Researcher: The target is an HNH domain-containing protein from an unclassified Mesorhizobium, possibly just one domain of it: MVTSYNLSEEQFRAITKLGADASGREGERSEEEGARRLRLHWAIERKPQLVAAFKASLTSFACTVCGFDFERTYKERGIGFIECHHTKPVAEIRPGEKTRLSDLRAVSSNCHQMLHRKPMLMVEELRDVVEGK

The starting binder is a nanobody: EVQLQASGGGLVQPGGSLRLSCAASGITIRNYPMSWYRQAPGKQREVVATIVEDGFPLYQDSVEGRFTISRDMAKNTVYLQMNSLKPEDTAVYFCNAFTNGDNPKRYWGQGTQVTVSS

Backbone model:
């Protein structure tokens, strides 16, 4: 299903600015702000052009958290499959800022879901959990 | 058969500019992501820039704002405009095609040397 995650830079900036403008929304609960930030992360991670460019830039399709490799496990059906996780905190994103390669990580579907649970973890933190640290 | 030929390298002083070209045959660059990679002596090959089918670019942090990836569809050629070159940009530069889809493969061209030295 193609979603509205093909956000223009202007649409993306507008959503990010609204989410960061807490002065006009002081009555909002912190849980609502957290949900808004999560939606922004999912929108970035599902942008088709960004995902395509990210995958084309990879030298390994193994999960950076747990090492799971879809091709190794699922053979032909897993070729070229990996999910893209945006690591930069929403509060640090500036208007007009382009996503960098350093903002992105290759992750398995399982680890991607774990990264987005509350409280959200950094890739390195989830890796420590997986390794029993 | 897919062939990628990178050219345009050379010796340049810090702060200088170079434009690399990657002429492709056996593949239509419009249909696939195209990338530039580089490899410095004793280091692993690393991605520099990628441009996808609809023209969306993605850059390594160290080159963002200095390098520009682009394409000429009529010439079936990918370019890398390198400005404000630094000694740490010294490397062999390779172009790459990723034929994502049912049977994904990577195709590598021969490299072109870029040397930035005072």
């Amino acid at each position: 299903m193609v979603t509205s995650y093909n956000l223009s830079e202007e649409q993306f900036r507008a959503i990010t600015k609204l989410g960061a403008d807490a002065s006009g929304r002081e009555g909002e609960r912190s849980e609502e702000e957290g949900a808004r930030r999560l939606r922004l992360h999912w929108a970035i991670e599902r942008k088709p052009q960004l995902v395509a460019a990210f995958k084309a830039s990879l030298t390994s399709f193994a999960c950076t958290v747990c090492g799971f490799d879809f091709e190794r496990t699922y053979k032909e059906r897993g070729i070229g499959f990996i999910e893209c996780h945006h690591t930069k905190p929403v509060a640090e994103i500036r208007p007009g800022e382009k996503t960098r390669l350093s903002d992105l990580r290759a992750v398995s579907s399982n680890c991607h879901q774990m990264l987005h649970r509350k409280p959200m973890l950094m890739v390195e933190e989830l890796r420590d959990v997986v390794e029993g640290k | 058969e897919v062939q990628l030929q990178a050219s345009g390298g050379g010796l340049v002083q810090p702060g200088g500019s170079l434009r690399l070209s990657c002429a492709a045959s056996g593949i239509t660059i419009r249909n696939y992501p195209m990338s530039w990679y580089r490899q410095a002596p004793g280091k692993q090959r690393e991605v520099v820039a990628t441009i996808v089918e609809d023209g969306f670019p993605l850059y390594q942090d160290s080159v963002e704002g200095r390098f520009t990836i682009s394409r000429d569809m009529a010439k079936n050629t990918v370019y890398l405009q390198m400005n404000s070159l630094k000694p740490e940009d010294t490397a062999v530069y390779f172009c790459n095609a990723f034929t994502n889809g049912d049977n994904p493969k990577r195709y590598w061209g021969q490299g072109t040397q870029v040397t930035v030295s005072s």

With residues numbered sequentially along each chain, where does it sit?

Modeller: Against the target's helical stretch from Gln49 to Ser57, the region from Thr99 to Ser102, and a loop carrying Ile79 and Gly80. All structures and binding effects here are predictions, not measurements. Each variant is compared with its parent, the best design so far.

Researcher: Take F56L with F98N. In CDR2, Phe56 lies against target Gln49, Leu50 and Ala53; in CDR3, Phe98 touches target Ala56.

Modeller: That variant is a poorer predicted binder, with no reliable placement on the target. Losing aromatic surface may be responsible, but the changes cannot be separated.

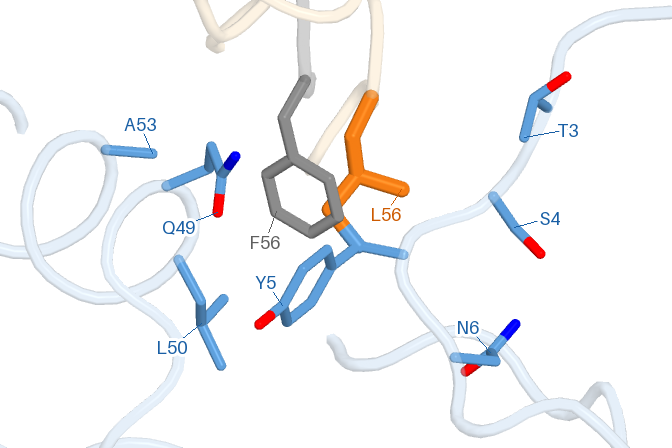
F56L near target Gln49, Leu50 and Ala53, with the old side chain gray, the new one orange and target residues blue. Here and below, any dashes link polar atoms that lie close in one sampled model; a bond that most other predictions lack is treated as absent in the text.

Researcher: What about T50Q with P104W? Thr50 in CDR2 touches target Ala53 and hydrogen-bonds to Ser57. Pro104 in CDR3 rests on target Ile79 and Gly80.

Modeller: The pair scores below the parent, and its position is uncertain. Both replacements are larger and might crowd their sites.

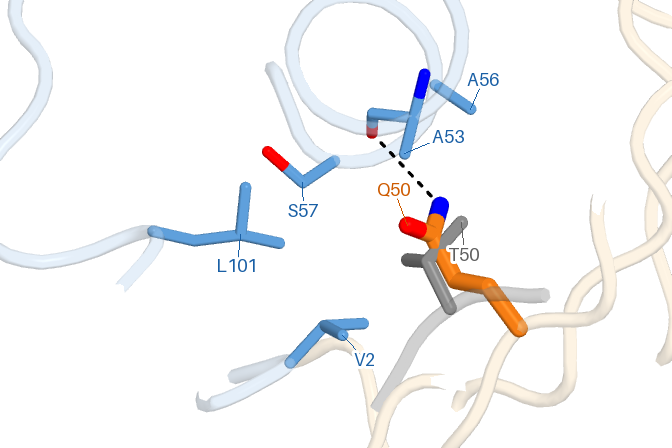
T50Q near target Ala53, Ala56 and Ser57.

Researcher: And E53Q with F56Y, both in CDR2? Glu53 has no consistent target contact, while Phe56 sits against the target helix.

Modeller: This is a much better predicted binder and becomes the parent. Gln53 meets target Gln49. Tyr56 now lies against target Tyr5 and hydrogen-bonds to the backbone of target Thr99. Nearby, binder Pro33 gains contact with target Ala52 and Ala53, while binder Asp54 loses its hydrogen bond to Gln49. The added hydroxyl may anchor the ring, though removing the glutamate's charge could also contribute.

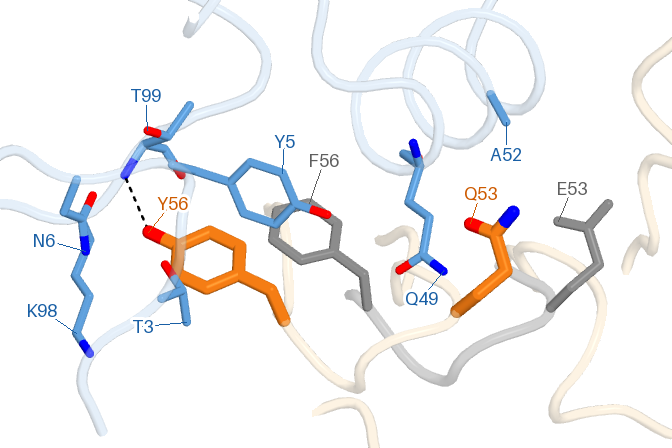
F56Y and E53Q near target Tyr5, Gln49 and Thr99.

Researcher: How does N103V fare? Asn103, in CDR3, makes no lasting contact with the target.

Modeller: It is expected to reduce affinity. Valine finds no partner either, and binder Phe98 loses contact with target Phe61. Its branched side chain may alter the loop's shape.

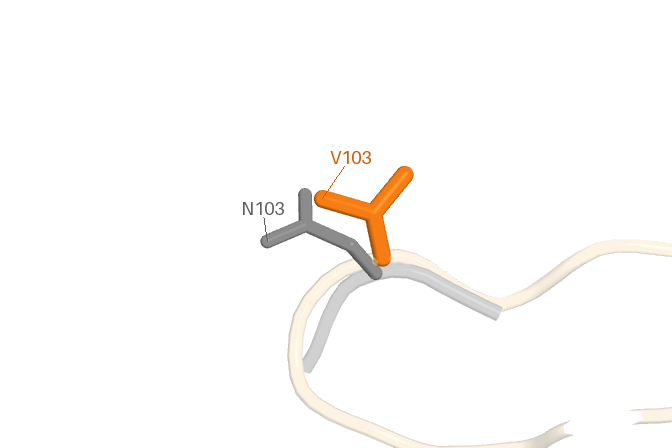
N103V, with no target residue close enough to be drawn.

Researcher: Consider T28S with P104M. Thr28 in CDR1 has no regular target partner, and Pro104 meets the target's Ile79 loop.

Modeller: It scores far below the parent, without a dependable pose. Losing proline's backbone restraint is a possible cause, though this pair cannot establish it.

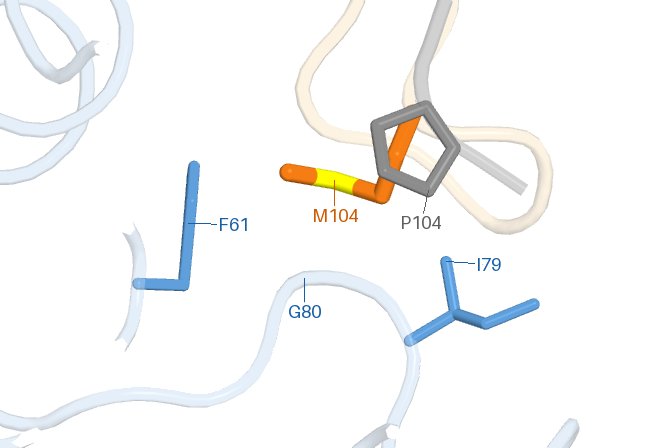
P104M near target Phe61, Ile79 and Gly80.

Researcher: What if P104M accompanies N103V, replacing that same proline and the unengaged asparagine beside it?

Modeller: The changes are predicted to destabilize the complex greatly, leaving its arrangement unresolved. The loss exceeds that for N103V alone, which points toward the proline replacement.

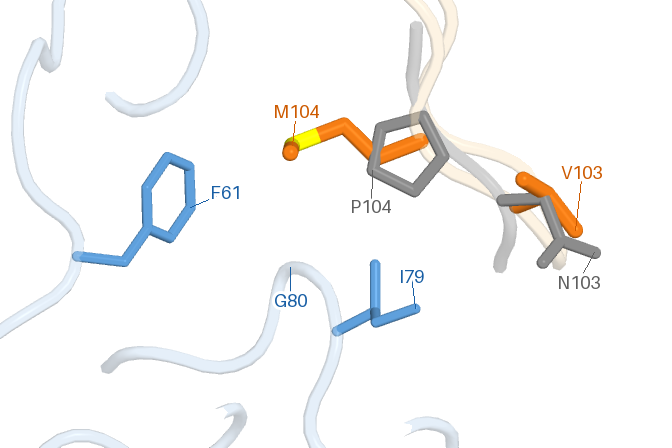
P104M and N103V near target Phe61, Ile79 and Gly80.

Researcher: What of T50Q with Y59H? Thr50 touches target Ala53, and Tyr59 in CDR2 shares a backbone hydrogen bond with target Leu101.

Modeller: This is a far poorer predicted binder, with no trustworthy pose. Glutamine may be too long beside the helix, but it never appears alone, and histidine could also matter.

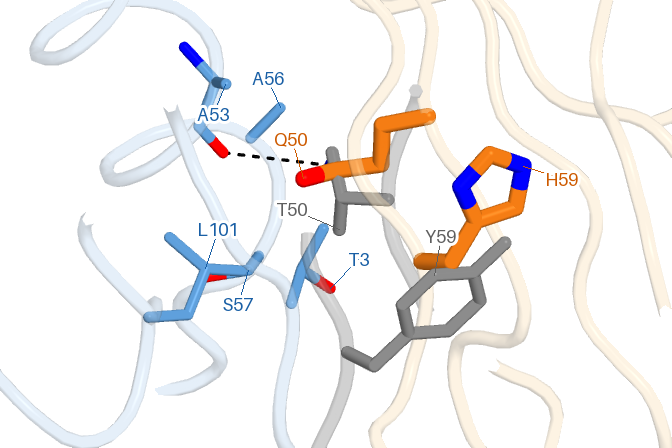
T50Q and Y59H near target Ala53, Ser57 and Leu101.

Researcher: Now T99I with N103M, in CDR3. Neither binder Thr99 nor Asn103 consistently touches the target.

Modeller: Together they are expected to enhance affinity, and both carry forward. Met103 reaches target Ile79, Ile99 makes no steady contact, and binder Leu58 loses contact with target Leu50. Methionine's long, flexible, nonpolar chain plausibly suits Ile79, although Ile99 might help indirectly.

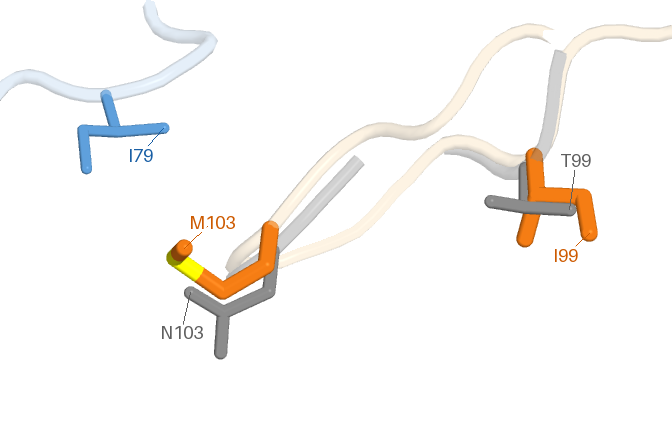
N103M and T99I, with target Ile79.

Researcher: And M103V with P104M? Met103 and Pro104 both lean on target Ile79, with the proline also touching Gly80.

Modeller: That variant scores below the parent. Val103 only grazes Ile79, and Met104 lies against target Phe61 instead. Contacts shift elsewhere too: binder Tyr56 picks up target Gln49 and Leu50, while Pro33 leaves Ala52 and Ala53. Methionine can evidently fit here, but the new contacts seem not to repay the lost hold on the Ile79 loop.

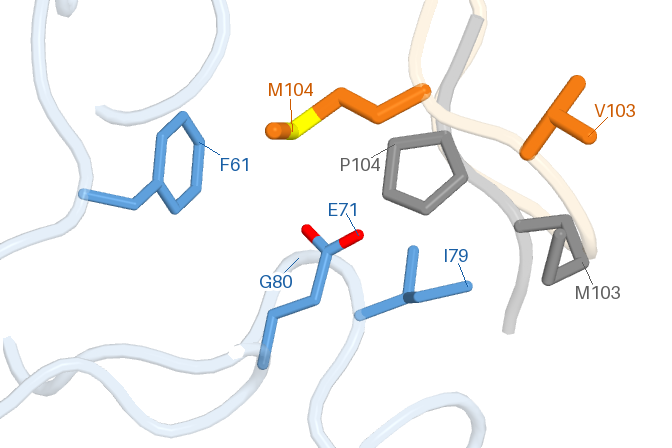
P104M and M103V near target Phe61, Ile79 and Gly80.

Researcher: How do T28S and P104M behave on this parent? Thr28 still lacks a partner, and Pro104 still covers target Ile79 and Gly80.

Modeller: They are again expected to reduce affinity sharply, with no clear docking position. Having Ile99 and Met103 does not rescue the pair.

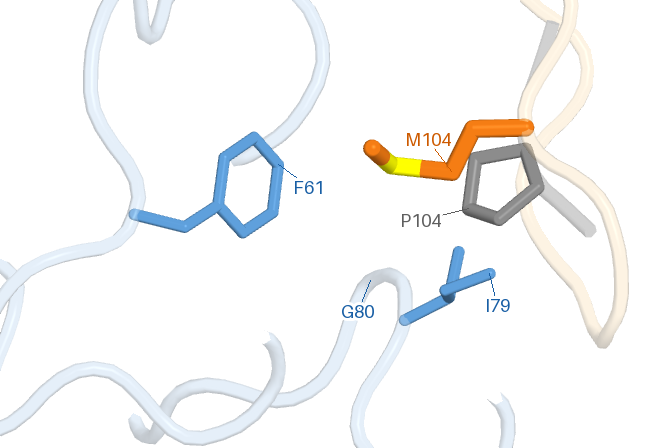
P104M beside target Phe61, Ile79 and Gly80.

Researcher: Take P33L with Q53T. Pro33 in CDR1 sits over target Ala52, Ala53 and Ala56, and Gln53 touches target Gln49.

Modeller: The variant scores far below the parent and cannot be placed reliably. Alanines offer a shallow surface that may suit compact proline, while threonine may be too short to reach Gln49. Either change could be responsible.

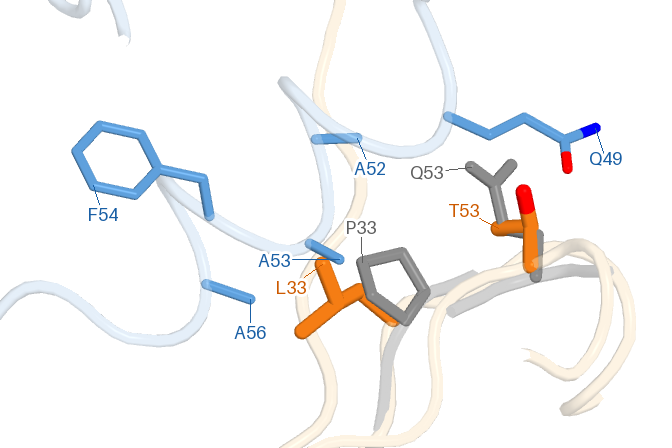
P33L and Q53T laid onto the parent's pose, near target Gln49, Ala52, Ala53 and Ala56.

Researcher: What does P104M do alone, replacing the ring against target Ile79 and Gly80?

Modeller: It gives a much poorer predicted binder with an uncertain pose, so this change suffices for a large loss. Proline probably helps shape CDR3 against that loop. The contacts do not explain why the loss is milder alongside M103V.

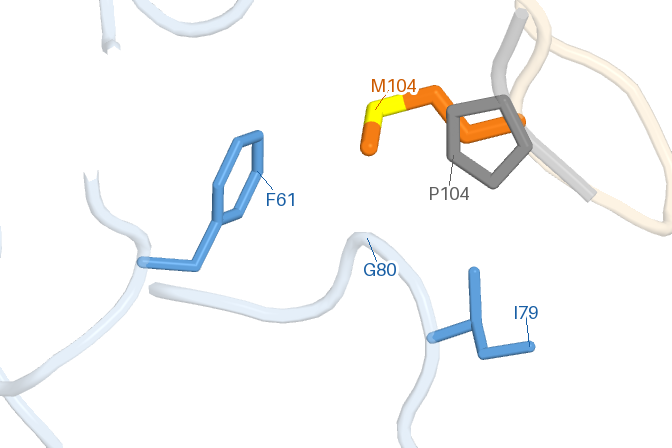
P104M shown with target Phe61, Ile79 and Gly80.

Researcher: And Q53E with F98W? Gln53 meets target Gln49, and Phe98 lies on target Lys55 and Ala56.

Modeller: These are predicted to destabilize the complex severely, and no convincing arrangement emerges. The restored charge or the bulkier ring could be at fault; earlier designs do dock with Glu53.

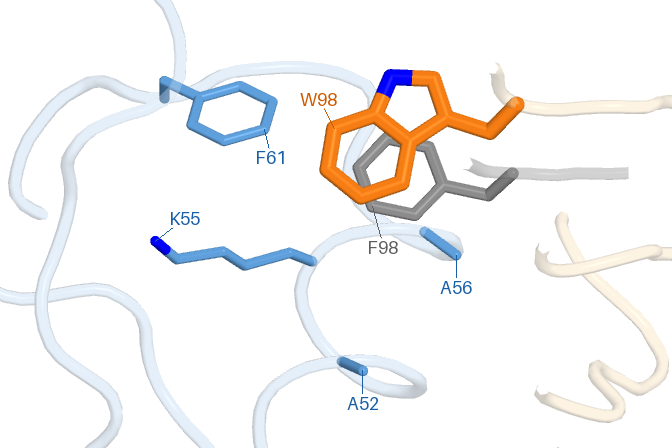
F98W near target Lys55, Ala56 and Phe61.

Researcher: Consider L58Y with P104G. Binder Leu58, in CDR2, touches target Thr99 and Leu101, and Pro104 rests on the Ile79 loop.

Modeller: It scores far below the parent, its placement in doubt. Tyrosine may overfill the leucine's space, while glycine removes both proline's contact surface and its rigidity.

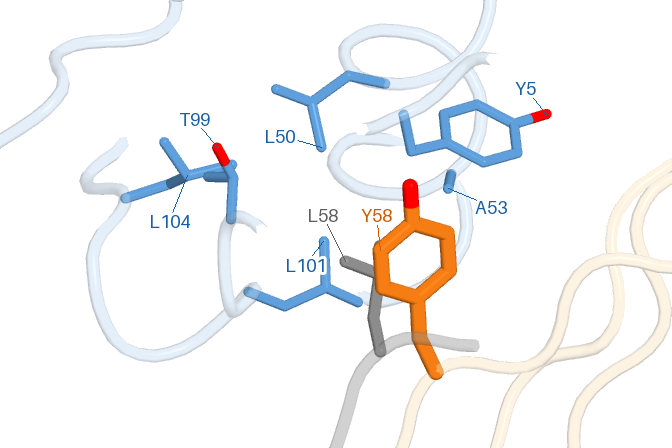
L58Y near target Leu50, Thr99 and Leu101.

Researcher: What about P33I with T50D? Pro33 covers the target helix's alanines, and Thr50 touches Ala53 and hydrogen-bonds to Ser57.

Modeller: A large loss of affinity is expected, with no settled pose. Burying aspartate's charge could be costly, and isoleucine may fit the alanines poorly, but neither effect is isolated.

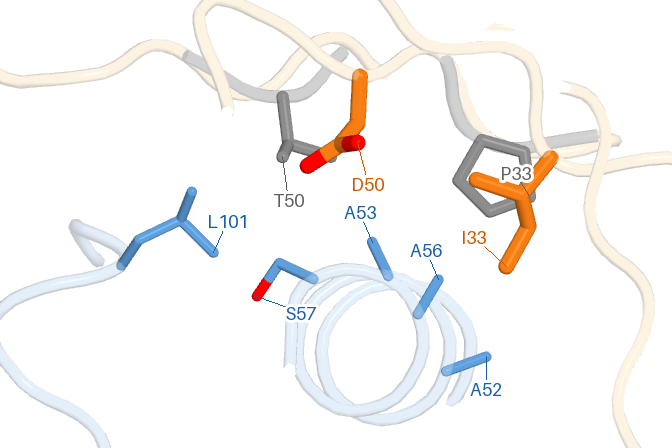
P33I and T50D near target Ala53, Ala56 and Ser57.

Researcher: And Y59L? Tyr59 bonds to target Leu101 through its backbone.

Modeller: This is predicted to stabilize the complex and becomes the parent. Leu59 keeps that bond, which needs no particular side chain. Binder Asp61 gains a salt bridge with target Arg100, while binder Glu64 loses contact with that arginine. The smaller residue may let the neighboring framework settle differently.

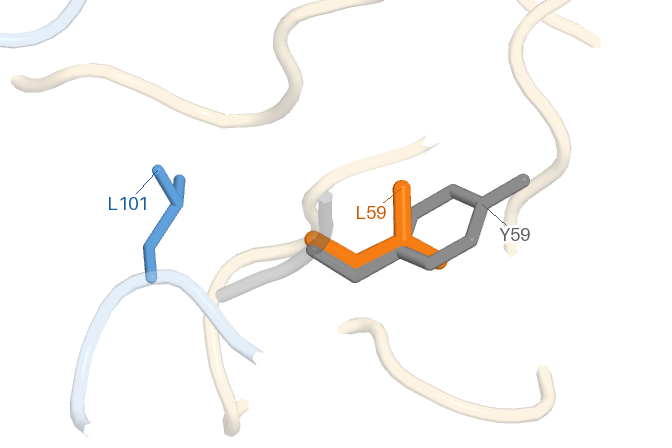
Y59L beside target Leu101.

Researcher: What of Y56Q with L58G? Tyr56 touches target Thr3, Ser4, Tyr5 and Thr99, hydrogen-bonding to the backbone of Thr99. Binder Leu58 contacts target Thr99 and Leu101.

Modeller: The result is a far poorer predicted binder, with no reliable pose. Removing the ring and the leucine side chain together probably strips away much of CDR2's packing.

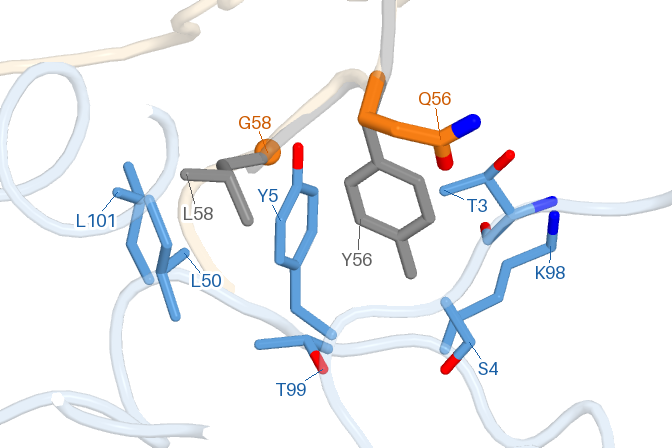
Y56Q and L58G laid onto the parent's pose, near target Tyr5, Thr99 and Leu101.

Researcher: Which design is best overall?

Modeller: The one carrying E53Q, F56Y, Y59L, T99I and N103M. It is a much better predicted binder than the start, with a confidently modelled interface: EVQLQASGGGLVQPGGSLRLSCAASGITIRNYPMSWYRQAPGKQREVVATIVQDGYPLLQDSVEGRFTISRDMAKNTVYLQMNSLKPEDTAVYFCNAFINGDMPKRYWGQGTQVTVSS

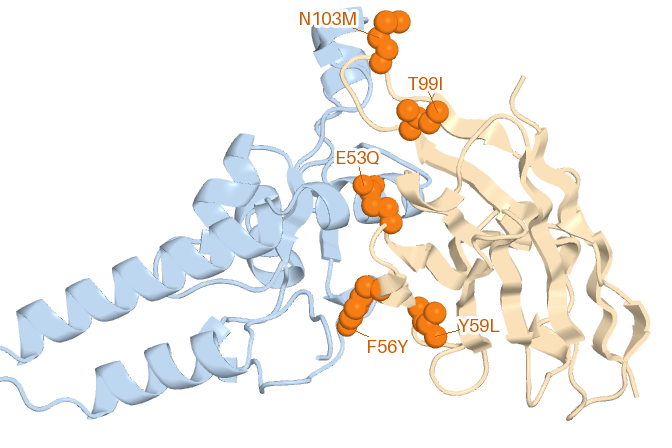
The final complex, with the target pale blue, the binder pale orange and side chains that differ from the start as orange spheres.

Researcher: So what does this target want from a binder?

Modeller: The predictions favor compact residues against its alanine-rich helix: binder Pro33, and Thr50 with its hydrogen bond to target Ser57. Binder Phe98 covers target Lys55 and Ala56, while framework Tyr37 and CDR3 Arg106, neither of them varied, hydrogen-bond to the backbone at the helix's end.

In CDR2, they favor neutral Gln53 beside target Gln49, together with Tyr56, whose ring meets target Tyr5 and which hydrogen-bonds to target Thr99. Nonpolar binder Leu58 lies against target Leu101. Leucine is preferred to tyrosine at 59, keeping the backbone bond while binder Asp61 pairs with target Arg100. In CDR3, they favor rigid Pro104 and long, nonpolar Met103 against target Ile79, the methionine arriving together with Ile99.

The clearest things to avoid are replacing Pro104, particularly with methionine, and putting valine at 103. Larger or charged residues at 33 and 50, and departures from an aromatic 56, Leu58 or Phe98, also look unfavorable, though that evidence comes only from paired changes.